The target is Rab GTPase-activating protein tbc-8 from Caenorhabditis elegans.

Target sequence: INTKEVRRMAWPYLLGLFEWNESPESRLEQFTSQYWQDIEEWRVLEAEVRRRDEEAFRAARARKAASPVREESCDVFEDPNEPTCSQHYDRENLITLFRANLHRIDKDVERCDRNLMFFSNKDNLESLRRVMYTYVRRNLEEGYTQGMCDLLAPLLVTFEDEALTLECFSLLMLRQRGKFPQRPGMSKCLLNLRSLIQVVDPQIYALISDIDYAQALSFAFRWFLLDFKRELSYECTYKVWEVIWAAQ

Starting nanobody, numbered sequentially: EVQLVESGGRLVRTGGSLRLSCAASGFTLDYYAMGWFRQAPGKEREVVAAISRSGDSTWHADFVKGRFTISRDNAKNTVYLQMNSLKPEDTAVYYCATDFSGYYELDTPSEFDYWGQGTQVTVSS

Backbone model:
Amino acid sequence: INTKEVRRMAWPYLLGLFEWNESPESRLEQFTSQYWQDIEEWRVLEAEVRRRDEEAFRAARARKAASPVREESCDVFEDPNEPTCSQHYDRENLITLFRANLHRIDKDVERCDRNLMFFSNKDNLESLRRVMYTYVRRNLEEGYTQGMCDLLAPLLVTFEDEALTLECFSLLMLRQRGKFPQRPGMSKCLLNLRSLIQVVDPQIYALISDIDYAQALSFAFRWFLLDFKRELSYECTYKVWEVIWAAQ
Amino acid sequence: EVQLVESGGRLVRTGGSLRLSCAASGFTLDYYAMGWFRQAPGKEREVVAAISRSGDSTWHADFVKGRFTISRDNAKNTVYLQMNSLKPEDTAVYYCATDFSGYYELDTPSEFDYWGQGTQVTVSS
């Protein structure tokens, strides 16, 4: 029995993408069509981002050639006439925000799970990058947070389908939302861990009860932030994730 | 694994020419600016040339201007340094490097994330 094939079938249901009475084929086709349409849209935006990278490269060279002066020159961003046009600000803000996110994604993708054979293949790294770009484009308000690639990568390895991976990842991120930018779910996880320690080992509990629980239990932040992904092998990670998803 | 591998360094006569290559593996060169650096014995590593991610913009240090040309072939995931009119003072280990942090300005060696192992260029009198 092929465990990977079983996971491909079950994970969309465990994550809530499909109901048990649903025909997945038509929805899968819709996801794929929408995914590539989304790519067409952000490729235009990416091209503008890369043009700005080129301008920044040239500006840095011009500063070095002209003078060692630290004085800030007038940038396009300081043009007082731009603030009077909200449409220009919305597009400029969009490009600036997307650019910052792409740079963060690029760095993390190059470092994600490099010891795994799947990601020794450059095409698979590019798949990871495309899915992450597409997710962040859909969710620019939240943007890219370090560690998102760690949550995305096992889904891509399992599904080997970019559109399905994106949809399942989006649902996973909804479950994780409280843990990433504002941490109310992280605080709950750490309080539950402290309560478990109180029951299991009262002597350790007594040692840490004088200290703020987030400080005392800081070693566990990564455990809950990434659902143990960096602490376990991929196979063990899969089993833990399936338990977490089924319990909700 | 992310790797940058330089090649093409060898012994050449003064006035000679040499082409260095830097092959990237484990990442896509298309996204990053690249630089060539050199380090002579007993000296600090210094920037020789830099090239933008597209290749449309290049920069060369004054001490090599007109003699060296940086270029890239993103389809081959490779950056080149064409070295002409070589002088004995060009003798050094040559390195390529990049910075994944989103800083595409390759001015300061201490800010680079990844370096190659280097290739020796020796210019005889």

Every structure and outcome here is a computed prediction, not a measurement.

## Candidate 1: G102Y and D107Y

In the starting template's CDR3, Gly102 grazes target His103, while Asp107 forms a salt bridge with target Arg61 and rests against Lys64. The candidate performs about the same in silico.

The pose shifts, with Tyr102 contacting target Val76 and His103, and Tyr107 hydrogen-bonding to Arg61. Lost salt bridges to target Arg61 and Arg63 may cancel these gains. Neither edit is kept.

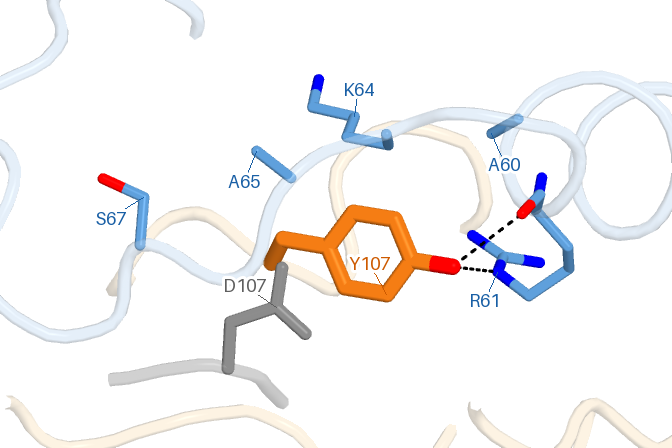
D107Y near target Arg61 and Lys64, with the old side chain gray, the new one orange and target residues blue. Dashes in these pictures mark polar contacts in a single prediction; the text goes by what most predictions agree on, which may be fewer bonds.

## Candidate 2: Y31W and G102Y

G102Y now accompanies an edit to CDR1 Tyr31, which hydrogen-bonds to target Glu126 and leans on Arg129. Predicted binding is essentially unchanged.

In a shifted pose, Trp31 hydrogen-bonds to target Glu110 and Glu126, and Tyr102 to target Asp106. Binder Gly26, Tyr32 and Tyr104 lose contacts, possibly evening the balance. The template stays.

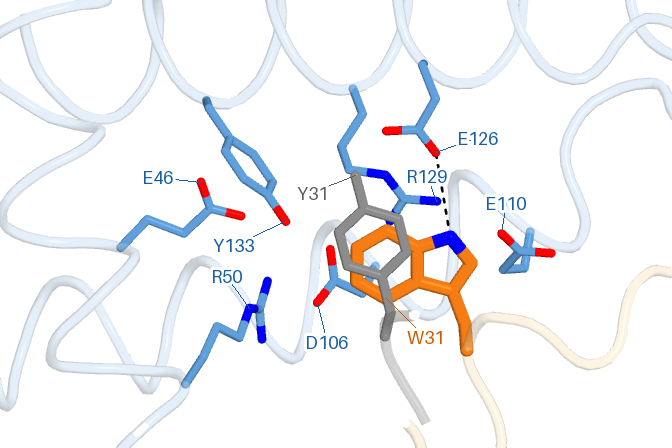
Y31W among target Asp106, Glu110, Glu126 and Arg129.

## Candidate 3: L29F, R53W and G102Y

Binder Leu29 has no stable target contact, CDR2 Arg53 lies against target Arg50, and Gly102 skims target His103. This candidate is a better predicted binder and becomes the template.

Trp53 lies along target Arg50, hydrogen-bonding to its backbone and to Glu54. Tyr102 fits against target Asp53, His103 and Asp106, bonding to the last, while Phe29 finds no steady partner. Relief of repulsion between the arginines plausibly helps, although no edit is tested alone.

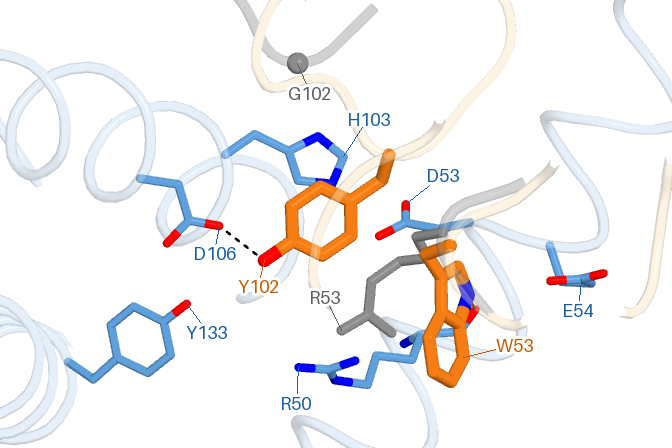
R53W and G102Y beside target Arg50, Asp53, Glu54, His103 and Asp106.

## Candidate 4: Y31W

In the new template, Tyr31 rests on target Arg50 and Arg129. With tryptophan there, the candidate underperforms badly in silico and is dropped.

No reliable pose emerges. Candidate 2 tolerates this edit, so context seems to matter: perhaps binder Trp53 now leaves too little room near target Arg50.

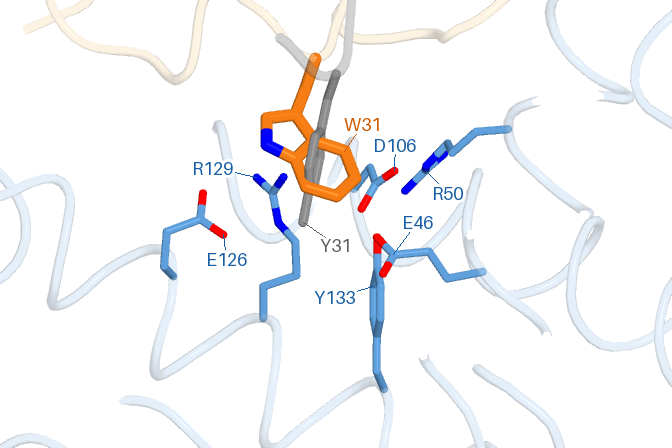
Y31W with target Glu46, Arg50 and Arg129.

## Candidate 5: Y31W, A33T and T98A

Y31W returns alongside edits to CDR1 Ala33, which touches target Phe57, and CDR3 Thr98, which has no lasting contact. The result is a far poorer predicted binder, and the template stands.

The placement is too uncertain to interpret. Y31W could account for the loss by itself, so its companions cannot be judged.

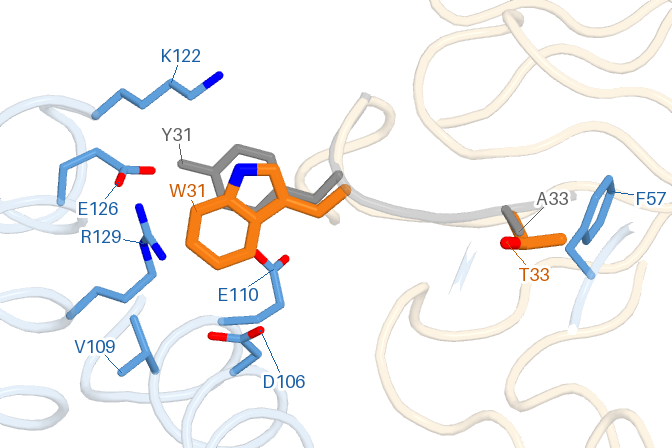
Y31W and A33T, with the old binder overlaid on the new pose, near target Phe57, Glu110 and Arg129.

## Candidate 6: Y103G and L106F

Within CDR3, Tyr103 lies against target Ala56 and Phe57, whereas Leu106 lacks a consistent partner. The pair outperforms the template in silico and is carried forward.

Gly103 only brushes target Phe57 and Arg61, and Phe106 scarcely reaches that arginine, so contacts do not explain the gain. Glycine may let the loop settle more comfortably.

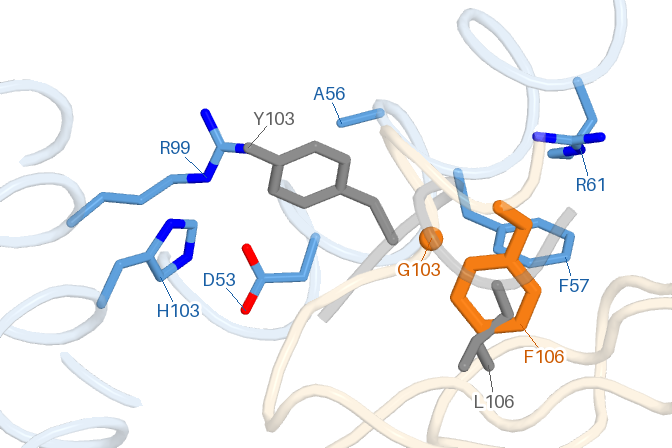
Y103G and L106F near target Ala56, Phe57 and Arg61.

## Candidate 7: S52H

CDR2 Ser52 hydrogen-bonds to target Glu54 and touches Phe57. Histidine here makes a much poorer predicted binder and is discarded.

The complex has no dependable pose. A ring probably cannot fit where serine's small hydroxyl does.

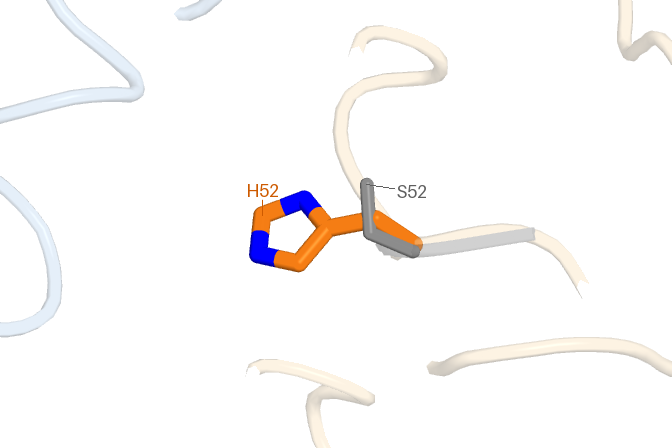
S52H, with the old binder overlaid on the new pose and no target residue near enough to draw.

## Candidate 8: D107Y

Binder Asp107 pairs with target Arg61. Replacing it with tyrosine leaves the candidate roughly level with the template in silico.

Tyr107 contacts target Lys64 and hydrogen-bonds to Arg70 and Ser73. These additions may merely repay the lost salt bridge, and Asp107 remains.

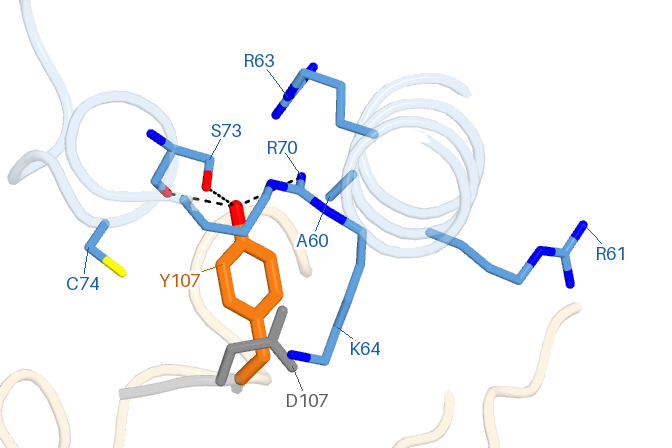
D107Y with target Arg61, Lys64, Arg70 and Ser73.

## Candidate 9: E105D

CDR3 Glu105 has no persistent target contact in this template. Shortening it to aspartate gives a better predicted binder, which becomes the template.

Asp105 forms a salt bridge with target Lys64. Elsewhere, binder Trp53, Tyr102 and Phe106 gain contacts with target Asp53, Arg50 and Phe57, respectively, though Tyr32 loses its bond to target Arg129. The shorter acid probably positions the same charge more suitably.

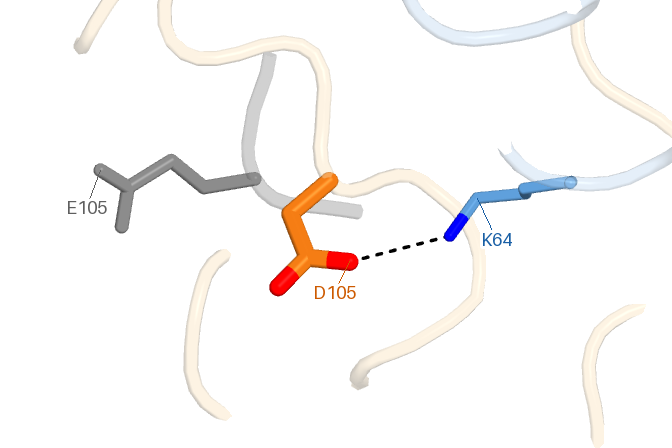
E105D beside target Lys64.

## Candidate 10: F27Y, T98R and Y104E

CDR1 Phe27 grazes target Glu110 and Lys122. In CDR3, Thr98 has no steady partner and Tyr104 covers target Ala56 and Phe57. Together, the edits yield a comparable predicted binder, and none is kept.

Tyr27 meets target Glu110, while Arg98 and Glu104 form salt bridges with target Glu110 and Arg99, respectively. Lost CDR1 hydrogen bonds to target Glu46 and Glu126 may offset them.

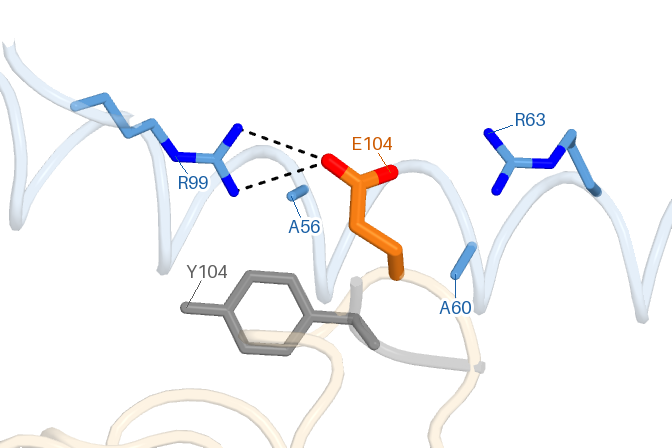
Y104E near target Ala56 and Arg99, with the old binder overlaid on the new pose.

## Candidate 11: F27Y and T98R

The same edits to lightly engaged Phe27 and unengaged Thr98 now come with binder Tyr104 intact. This candidate underperforms in silico and is set aside.

Both new residues again engage target Glu110, but binder Phe100 loses its packing there, as do Thr28 on target Glu126 and Tyr32 on target Asp106. The new contacts may displace more useful ones, a cost that Y104E apparently compensates for in candidate 10.

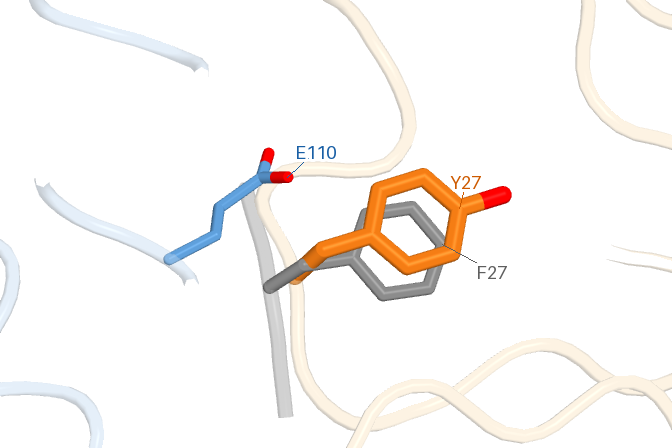
F27Y beside target Glu110.

## Candidate 12: Y31F and D107Y

Binder Tyr31 now hydrogen-bonds to target Glu46 while resting on Arg50 and Arg129, and Asp107 pairs with target Lys64. Editing both produces a poorer predicted binder, so the template holds.

Phe31 retains the packing but lacks the hydroxyl for Glu46. Tyr107 touches target Ala65, and the salt bridges from binder positions 105 and 107 disappear. Either loss could contribute.

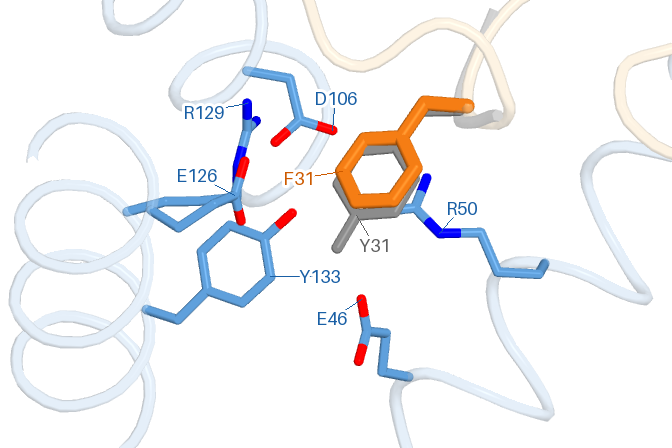
Y31F among target Glu46, Arg50, Asp106 and Arg129.

## Candidate 13: S52W

Tryptophan replaces binder Ser52, the partner of target Glu54 and Phe57. In silico, the candidate underperforms by a wide margin and is not retained.

As with histidine, no trustworthy pose is found, reinforcing the inference that space here is tight.

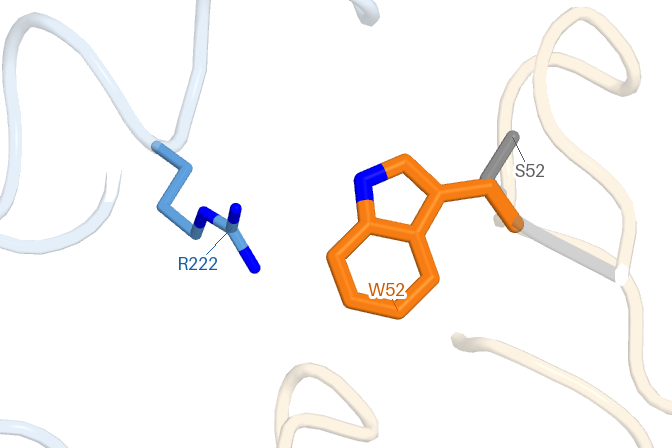
S52W with target Arg222, the old binder overlaid on the new pose.

## Candidate 14: F27Y and D107Y

Binder Phe27 lightly touches target Glu110 and Lys122, and Asp107 bridges to target Lys64. With tyrosine at both sites, predicted binding hardly changes, and the template stays.

Tyr27 remains marginal and Tyr107 rests on Lys64, which loses its salt bridges to the binder. This tolerance suggests, without proving it, that T98R and Y31F are the liabilities in candidates 11 and 12.

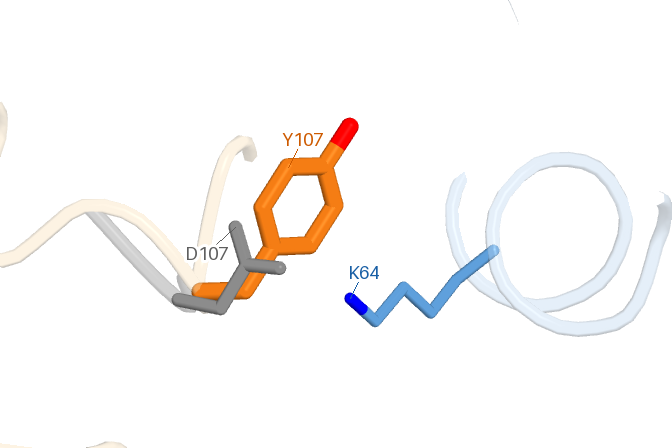
D107Y beside target Lys64.

## What the target wants

The best design is candidate 9, a far better predicted binder than the start, with a confidently modelled interface. It carries L29F, R53W, G102Y, Y103G, E105D and L106F.

Final sequence: EVQLVESGGRLVRTGGSLRLSCAASGFTFDYYAMGWFRQAPGKEREVVAAISWSGDSTWHADFVKGRFTISRDNAKNTVYLQMNSLKPEDTAVYYCATDFSYGYDFDTPSEFDYWGQGTQVTVSS

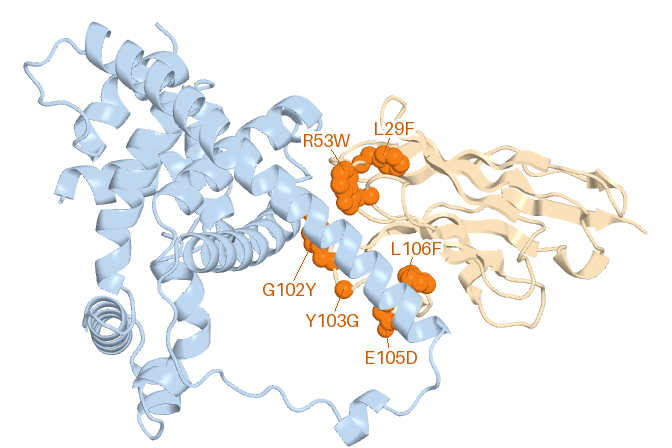
The final complex, with the target pale blue, the binder pale orange and side chains that differ from the start as orange spheres.

The predictions favor small residues at binder positions 33, 50 and 52 against target Phe57, with aromatic Tyr104 and Phe106 alongside, and binder serines 52, 54 and 57 hydrogen-bonding to target Glu54. Aromatics that also donate hydrogen bonds suit the charged surface around target Arg50: binder Tyr31, Trp53 and Tyr102 reach target Glu46, Glu54 and Asp106, respectively. Support for Trp53, Tyr102, Gly103 and Phe106 comes only from grouped edits.

Acids complement the target's basic residues, with binder Asp105 meeting Lys64 and binder Asp113 meeting Arg111, while position 107 accepts aspartate or tyrosine. Binder Thr28 adds hydrogen bonds to target Glu126 and Arg129.

In this setting, the predictions disfavor bulk at binder position 52, tryptophan and probably phenylalanine at 31, and new salt bridges bought at the expense of existing packing.